Q: The target is a C_GCAxxG_C_C family protein from Thermodesulfobacteriota, with this sequence: MEEICMDLETAALKAGQYFGNGYHCAEAVVAATLEAAGQDKVQIQAAISCATAFGGGFGKSFEEACGALSGALIAIGYFHGRKTLDESWDLPARMGDDIRQAFLEQTGTTHCRTLRDRFGEEHQMAECRILVQETTRELIRILT

The starting design is a 77-residue minibinder: NLLEKVKGMSKDERFKLLSDQYDHATYLVNNNPELSEEEKEEIKEKLIGSSLEETIIFLEEFKEKYGIPADVFYPLQ

How does it sit on the target?

A: All the structures and binding effects here are computed predictions, not measurements. The binder mainly uses its second and third helices. On helix 2, Phe15 rests against the target's Phe62, Arg116 and Gln124, while Asp12, Arg14 and Asp20 form salt bridges. On helix 3, Ile48 lies against the target's Phe19, Met125, Ala126 and Arg129, with a backbone hydrogen bond to Ala126.

Q: Would mutating the binder's arginine 14 to histidine, leucine 18 to isoleucine and glutamate 53 to alanine disrupt binding?

A: Yes, predicted binding is badly disrupted, so the start remains the incumbent, the best design so far. There, Arg14 pairs with the target's Glu121, Leu18 meets its Gln124, and Glu53 on helix 4 puts a like charge near Glu121. The candidate cannot be placed reliably. Losing the salt bridge may outweigh any relief from repulsion, but the mutations cannot be judged separately.

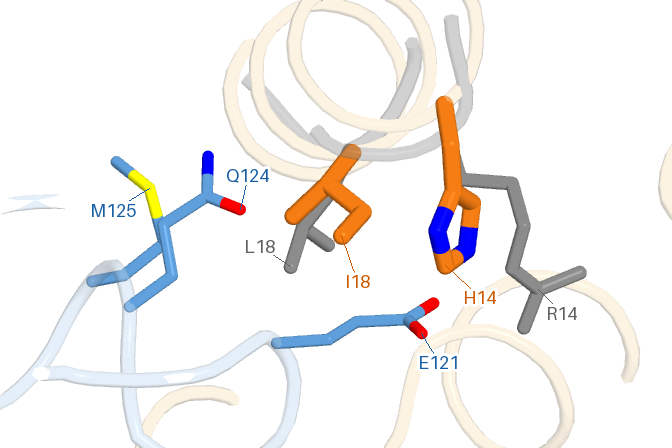
Leucine 18 to isoleucine and arginine 14 to histidine are overlaid on the earlier pose near target Glu121, Gln124 and Met125, with old side chains gray, new ones orange and target residues blue. Each close-up shows one of several predicted models, with close polar atoms joined by dashes; the discussion ignores those that don't recur across predictions.

Q: What would you expect from glycine 49 to lysine?

A: Expect roughly unchanged binding, and the incumbent stays. This helix 3 position only grazes the target's Glu122 with either residue, so the added positive charge appears to find no steady partner.

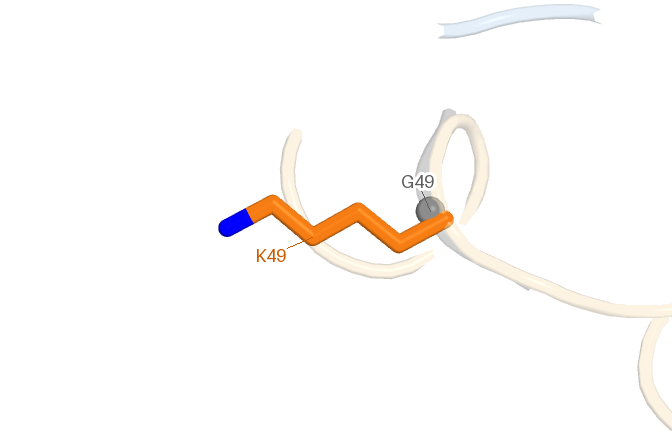
Glycine 49 to lysine is shown, with no target residue near enough to draw.

Q: How would you rate arginine 14 to threonine, lysine 16 to tyrosine and leucine 18 to isoleucine for affinity?

A: Strongly negative, by prediction. These helix 2 positions originally meet the target's Glu121, Phe62 and Gln124, respectively, and the candidate has no dependable placement. Threonine cannot replace arginine's salt bridge, which may contribute, though no mutation is isolated.

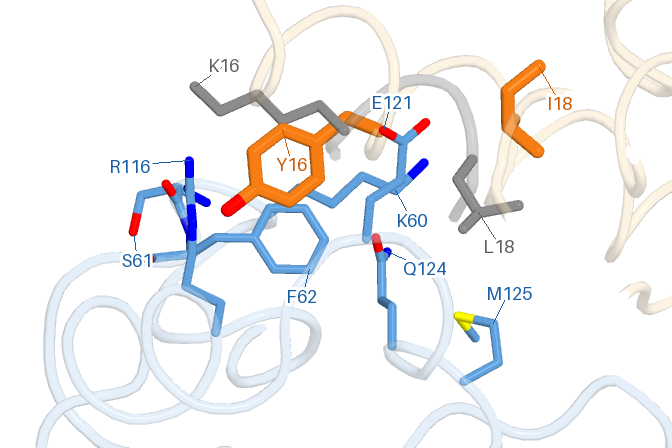
Lysine 16 to tyrosine and leucine 18 to isoleucine are overlaid on the earlier pose near target Phe62 and Gln124.

Q: Does binding survive phenylalanine 15 to arginine intact?

A: No, it is predicted to weaken. Phe15 sits among the target's Phe62, Arg116 and Gln124, with a backbone hydrogen bond to Gln124. With arginine, the binding arrangement becomes uncertain. A flexible, positive side chain probably substitutes poorly for an aromatic ring, especially beside the target's own Arg116.

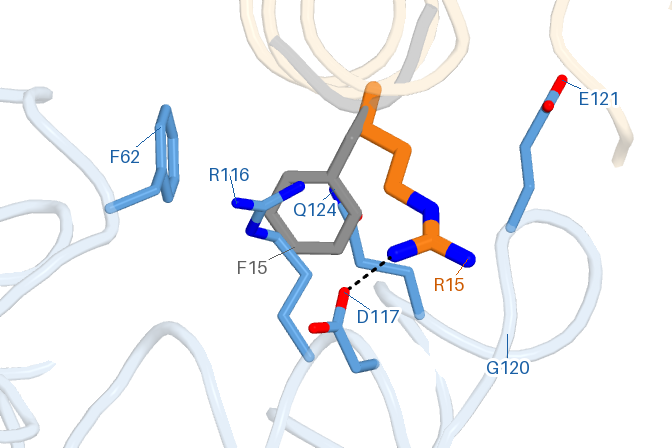
Phenylalanine 15 to arginine appears with target Phe62, Arg116 and Gln124.

Q: Would aspartate 12 to glutamate disrupt binding?

A: No, modelled binding looks undisturbed, and the incumbent keeps its place. Asp12 bridges to the target's Arg113 and Arg116. The longer glutamate retains only the Arg113 bridge and approaches the target's negative Glu63. That looks less favorable, so the contacts do not fully explain the tie.

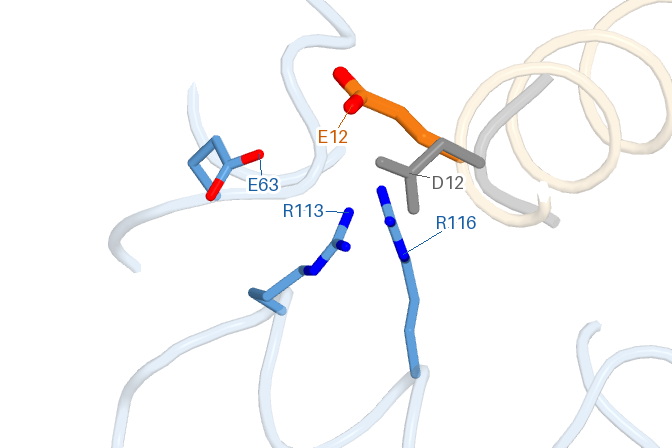
Aspartate 12 to glutamate appears with target Glu63, Arg113 and Arg116.

Q: What would you expect from serine 51 to leucine?

A: Expect much weaker binding. Ser51, in the loop after helix 3, only brushes the target's Glu122, and the candidate yields no trustworthy pose. A bulky hydrophobic group may suit this loop poorly, but such faint contact does not explain so large a loss.

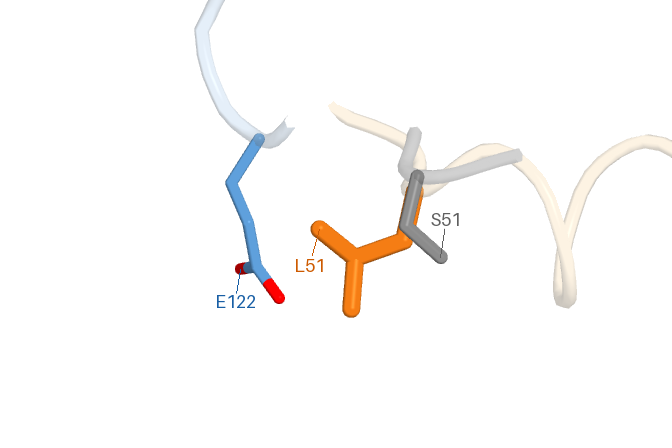
Serine 51 to leucine is overlaid on the earlier pose beside target Glu122.

Q: Is leucine 18 to glutamine positive, negative or null for affinity?

A: Null, the predictions suggest, so leucine stays. Glutamine lies against the target's Gln124 as leucine does, implying that a polar side chain of similar reach can serve. Elsewhere, binder Ile48 loses its packing against target Ala126, while binder Glu53 no longer sits near target Glu121, changes that may offset each other.

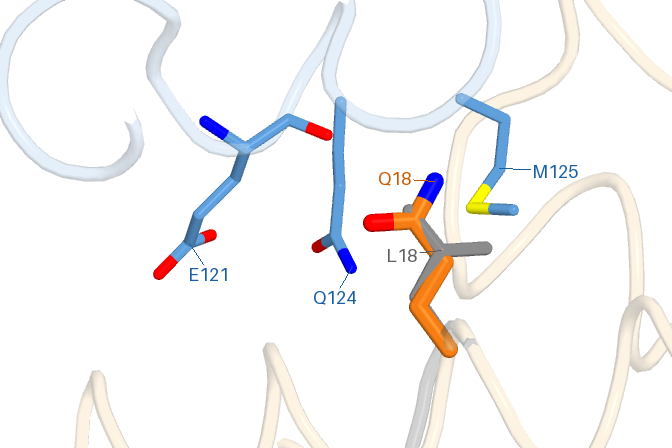
Leucine 18 to glutamine appears with target Glu121, Gln124 and Met125.

Q: Does binding survive threonine 26 to valine intact?

A: Yes, and it is predicted to improve, making this candidate the incumbent. Thr26, on helix 2, merely skims the target's Gly20 and Gly22, whereas valine settles against its Asn21. Replacing a hydroxyl with a methyl preserves the branched shape and probably gives a better packing surface. The gain comes even though binder Ile48 loses its packing against target Ala126.

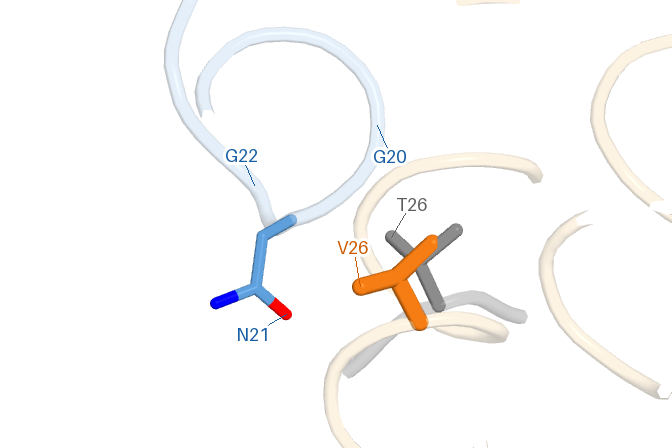
Threonine 26 to valine appears with target Gly20, Asn21 and Gly22.

Q: With Val26 carried forward, would lysine 44 to arginine disrupt binding?

A: No, computed binding is about the same, and lysine is retained. Lys44, on helix 3, hydrogen-bonds to the target's Asn21, while arginine leans against that residue instead. One kind of contact seems to compensate for the other.

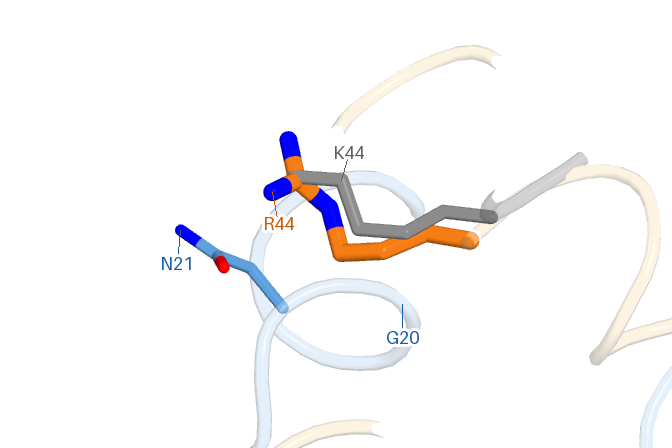
Lysine 44 to arginine appears with target Gly20 and Asn21.

Q: What would you expect from glutamate 45 to alanine?

A: Expect weaker binding. Glu45 reaches from helix 3 to form a salt bridge with the target's Arg129. Alanine, short and uncharged, makes no lasting target contact, so the missing charge pair is the likely cause.

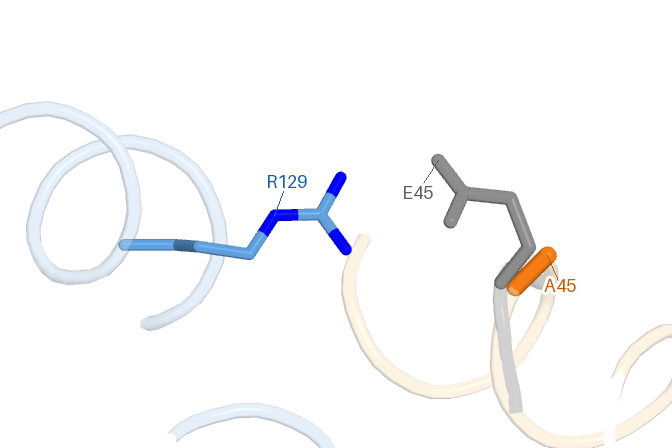
Glutamate 45 to alanine appears with target Arg129.

Q: How would you rate phenylalanine 15 to tyrosine, leucine 18 to glutamate and serine 50 to threonine?

A: Strongly negative for predicted affinity. In the incumbent, Phe15 nestles among the target's Phe62, Arg116 and Gln124, Leu18 meets its Gln124 and Met125, and loop residue Ser50 has no stable contact. The candidate's placement is unresolved. An extra hydroxyl might crowd the ring's site, or glutamate might repel the target's Glu121, but the blame cannot be assigned.

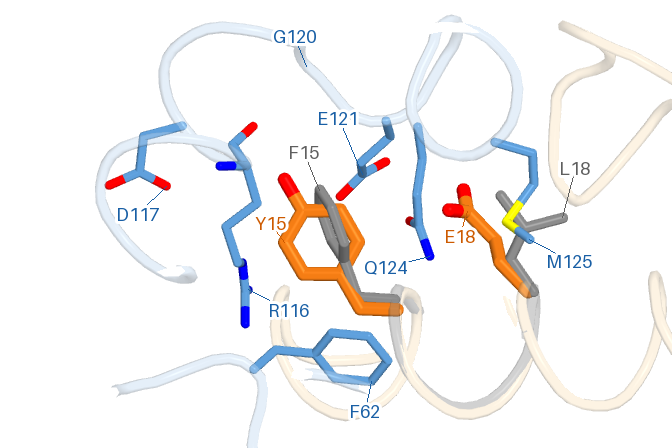
Phenylalanine 15 to tyrosine and leucine 18 to glutamate are overlaid on the earlier pose near target Phe62, Arg116, Glu121 and Gln124.

Q: Does binding survive phenylalanine 15 to serine, lysine 16 to isoleucine and valine 26 to tyrosine intact?

A: No, modelled binding weakens sharply. Phe15 and Lys16 both lean on the target's Phe62, and Val26 on its Asn21; no convincing complex emerges once they change. Removing the ring at 15 is a plausible cause, given the arginine result there, but the other mutations may contribute.

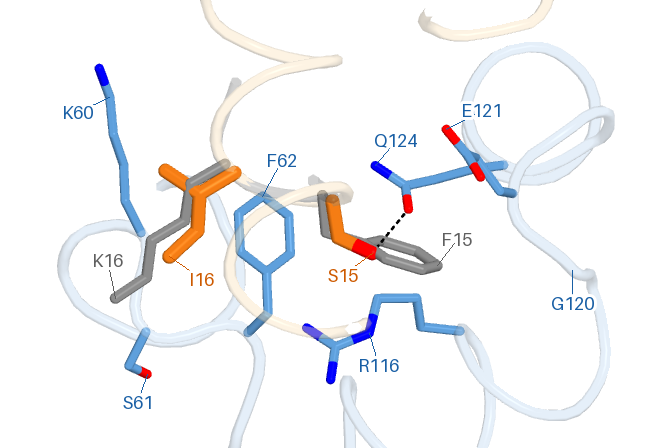
Phenylalanine 15 to serine and lysine 16 to isoleucine appear with target Phe62, Arg116 and Gln124.

Q: Would serine 19 to tryptophan disrupt binding?

A: No, it enhances predicted binding, and this candidate becomes the incumbent. On helix 2, the binder's Ser19 rests only against the target's Phe62. Tryptophan keeps that contact and reaches the target's Phe19, Gln124, Met125 and Cys128. Its broad ring probably fills a largely hydrophobic hollow that serine leaves open.

Binder Phe15 gains contact with target Gly120 but loses its backbone hydrogen bond to Gln124. Binder Ile48 regains its packing against target Ala126, and binder Glu54 comes near the like-charged target Glu122.

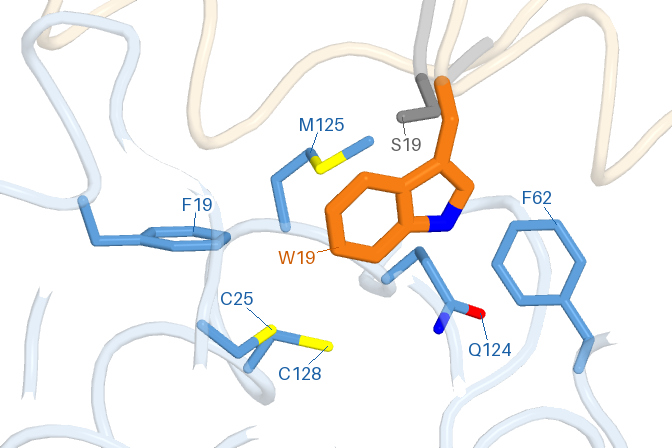
Serine 19 to tryptophan appears with target Phe19, Phe62, Gln124, Met125 and Cys128.

Q: With Val26 and Trp19 in place, what would you expect from leucine 18 to serine?

A: Expect binding to weaken. Leucine sits against the target's Gln124 and Met125, which serine scarcely reaches. Binder Phe15 also trades target Gly120 and Glu121 for Phe62, and binder Ile48 loses its packing against target Ala126. Since glutamine is tolerated in the starting design, reach may matter more here than hydrophobicity.

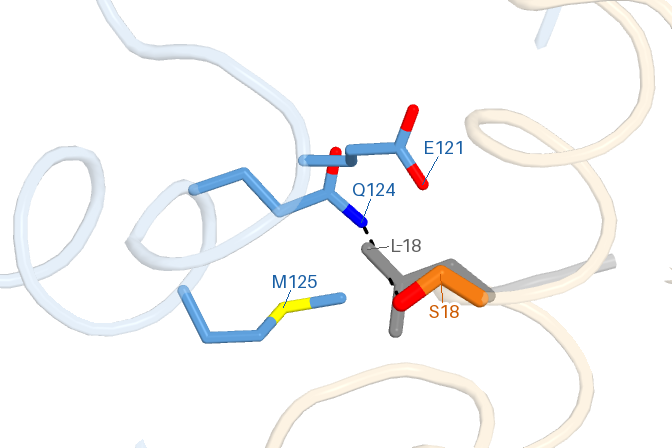
Leucine 18 to serine appears with target Glu121, Gln124 and Met125.

Q: How would you rate tyrosine 22 to histidine, histidine 24 to glutamate and glycine 49 to glutamine?

A: Positive for predicted affinity, and the candidate takes over as incumbent. On helix 2, His22 preserves tyrosine's contact with the target's Met125, while position 24 has no steady partner before or after. Gln49 lightly touches the target's Glu122, as glycine does, and also its Ala126 and Arg129. Binder Ile48 adds contact with target Gly20, and binder Glu54 is no longer close to target Glu122. Better packing and less repulsion may help, but no single mutation can take the credit.

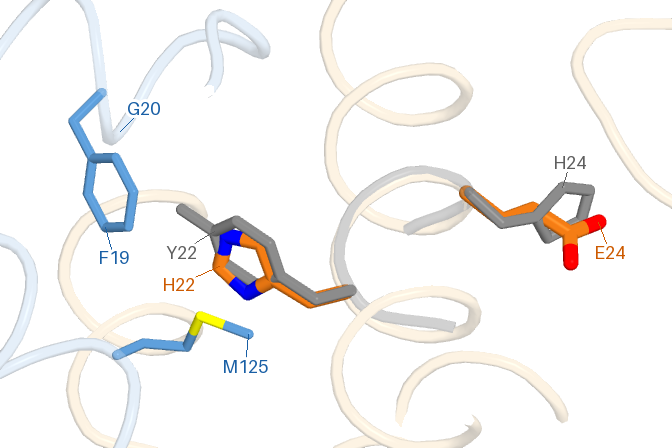
Tyrosine 22 to histidine and histidine 24 to glutamate appear with target Phe19, Gly20 and Met125.

Q: Does this incumbent's binding survive serine 50 to histidine intact?

A: No, it is predicted to weaken greatly, so serine stays. Ser50 makes only glancing contact with the target's Glu122, and the candidate cannot be positioned with confidence. The contacts do not explain the drop, though the loop may have little room for a ring.

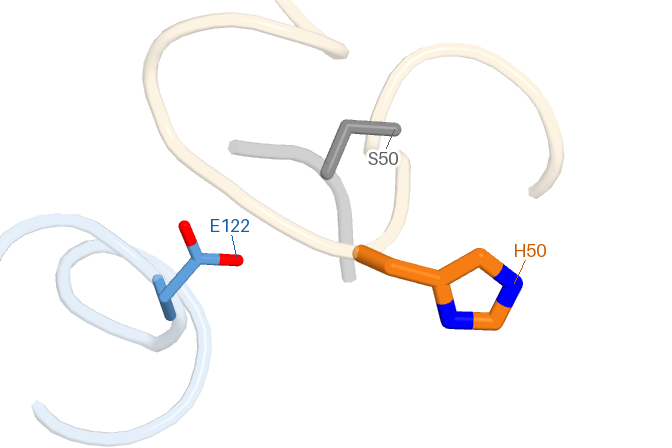
Serine 50 to histidine is overlaid on the earlier pose beside target Glu122.

Q: Which design comes out best overall?

A: The best carries serine 19 to tryptophan, tyrosine 22 to histidine, histidine 24 to glutamate, threonine 26 to valine and glycine 49 to glutamine. Its predicted binding is far better than the start's, and its interface is modelled with confidence.

Its sequence is: NLLEKVKGMSKDERFKLLWDQHDEAVYLVNNNPELSEEEKEEIKEKLIQSSLEETIIFLEEFKEKYGIPADVFYPLQ

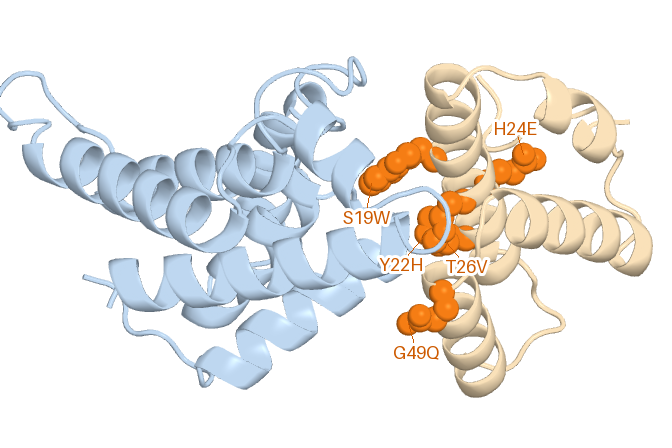
The whole final complex shows the target in pale blue and the binder in pale orange, with side chains that differ from the start as orange spheres.

Q: What does this target want from a binder?

A: The predictions favor an aromatic core on helix 2, with Trp19 against the target's Phe19, Phe62, Met125 and Cys128, and Phe15 against its Arg116 and Gln124. Nearby, they favor leucine's reach at binder position 18 and valine at 26, while either tyrosine or histidine at 22 can meet target Met125. Binder Ile48 supplies broad contact from helix 3, although no candidate tests it.

Around that core, they favor complementary polar groups, most directly binder Glu45 opposite target Arg129. The best design also keeps an acid at 12 facing target Arg113 and Arg116, arginine at 14 facing target Glu121, and hydrogen bonds from Asn30 and Lys44 to target Asn21. The predictions argue against replacing the binder's ring at 15 with arginine, shrinking 18 to serine, removing the acid at 45, or putting bulky side chains at loop positions 50 and 51.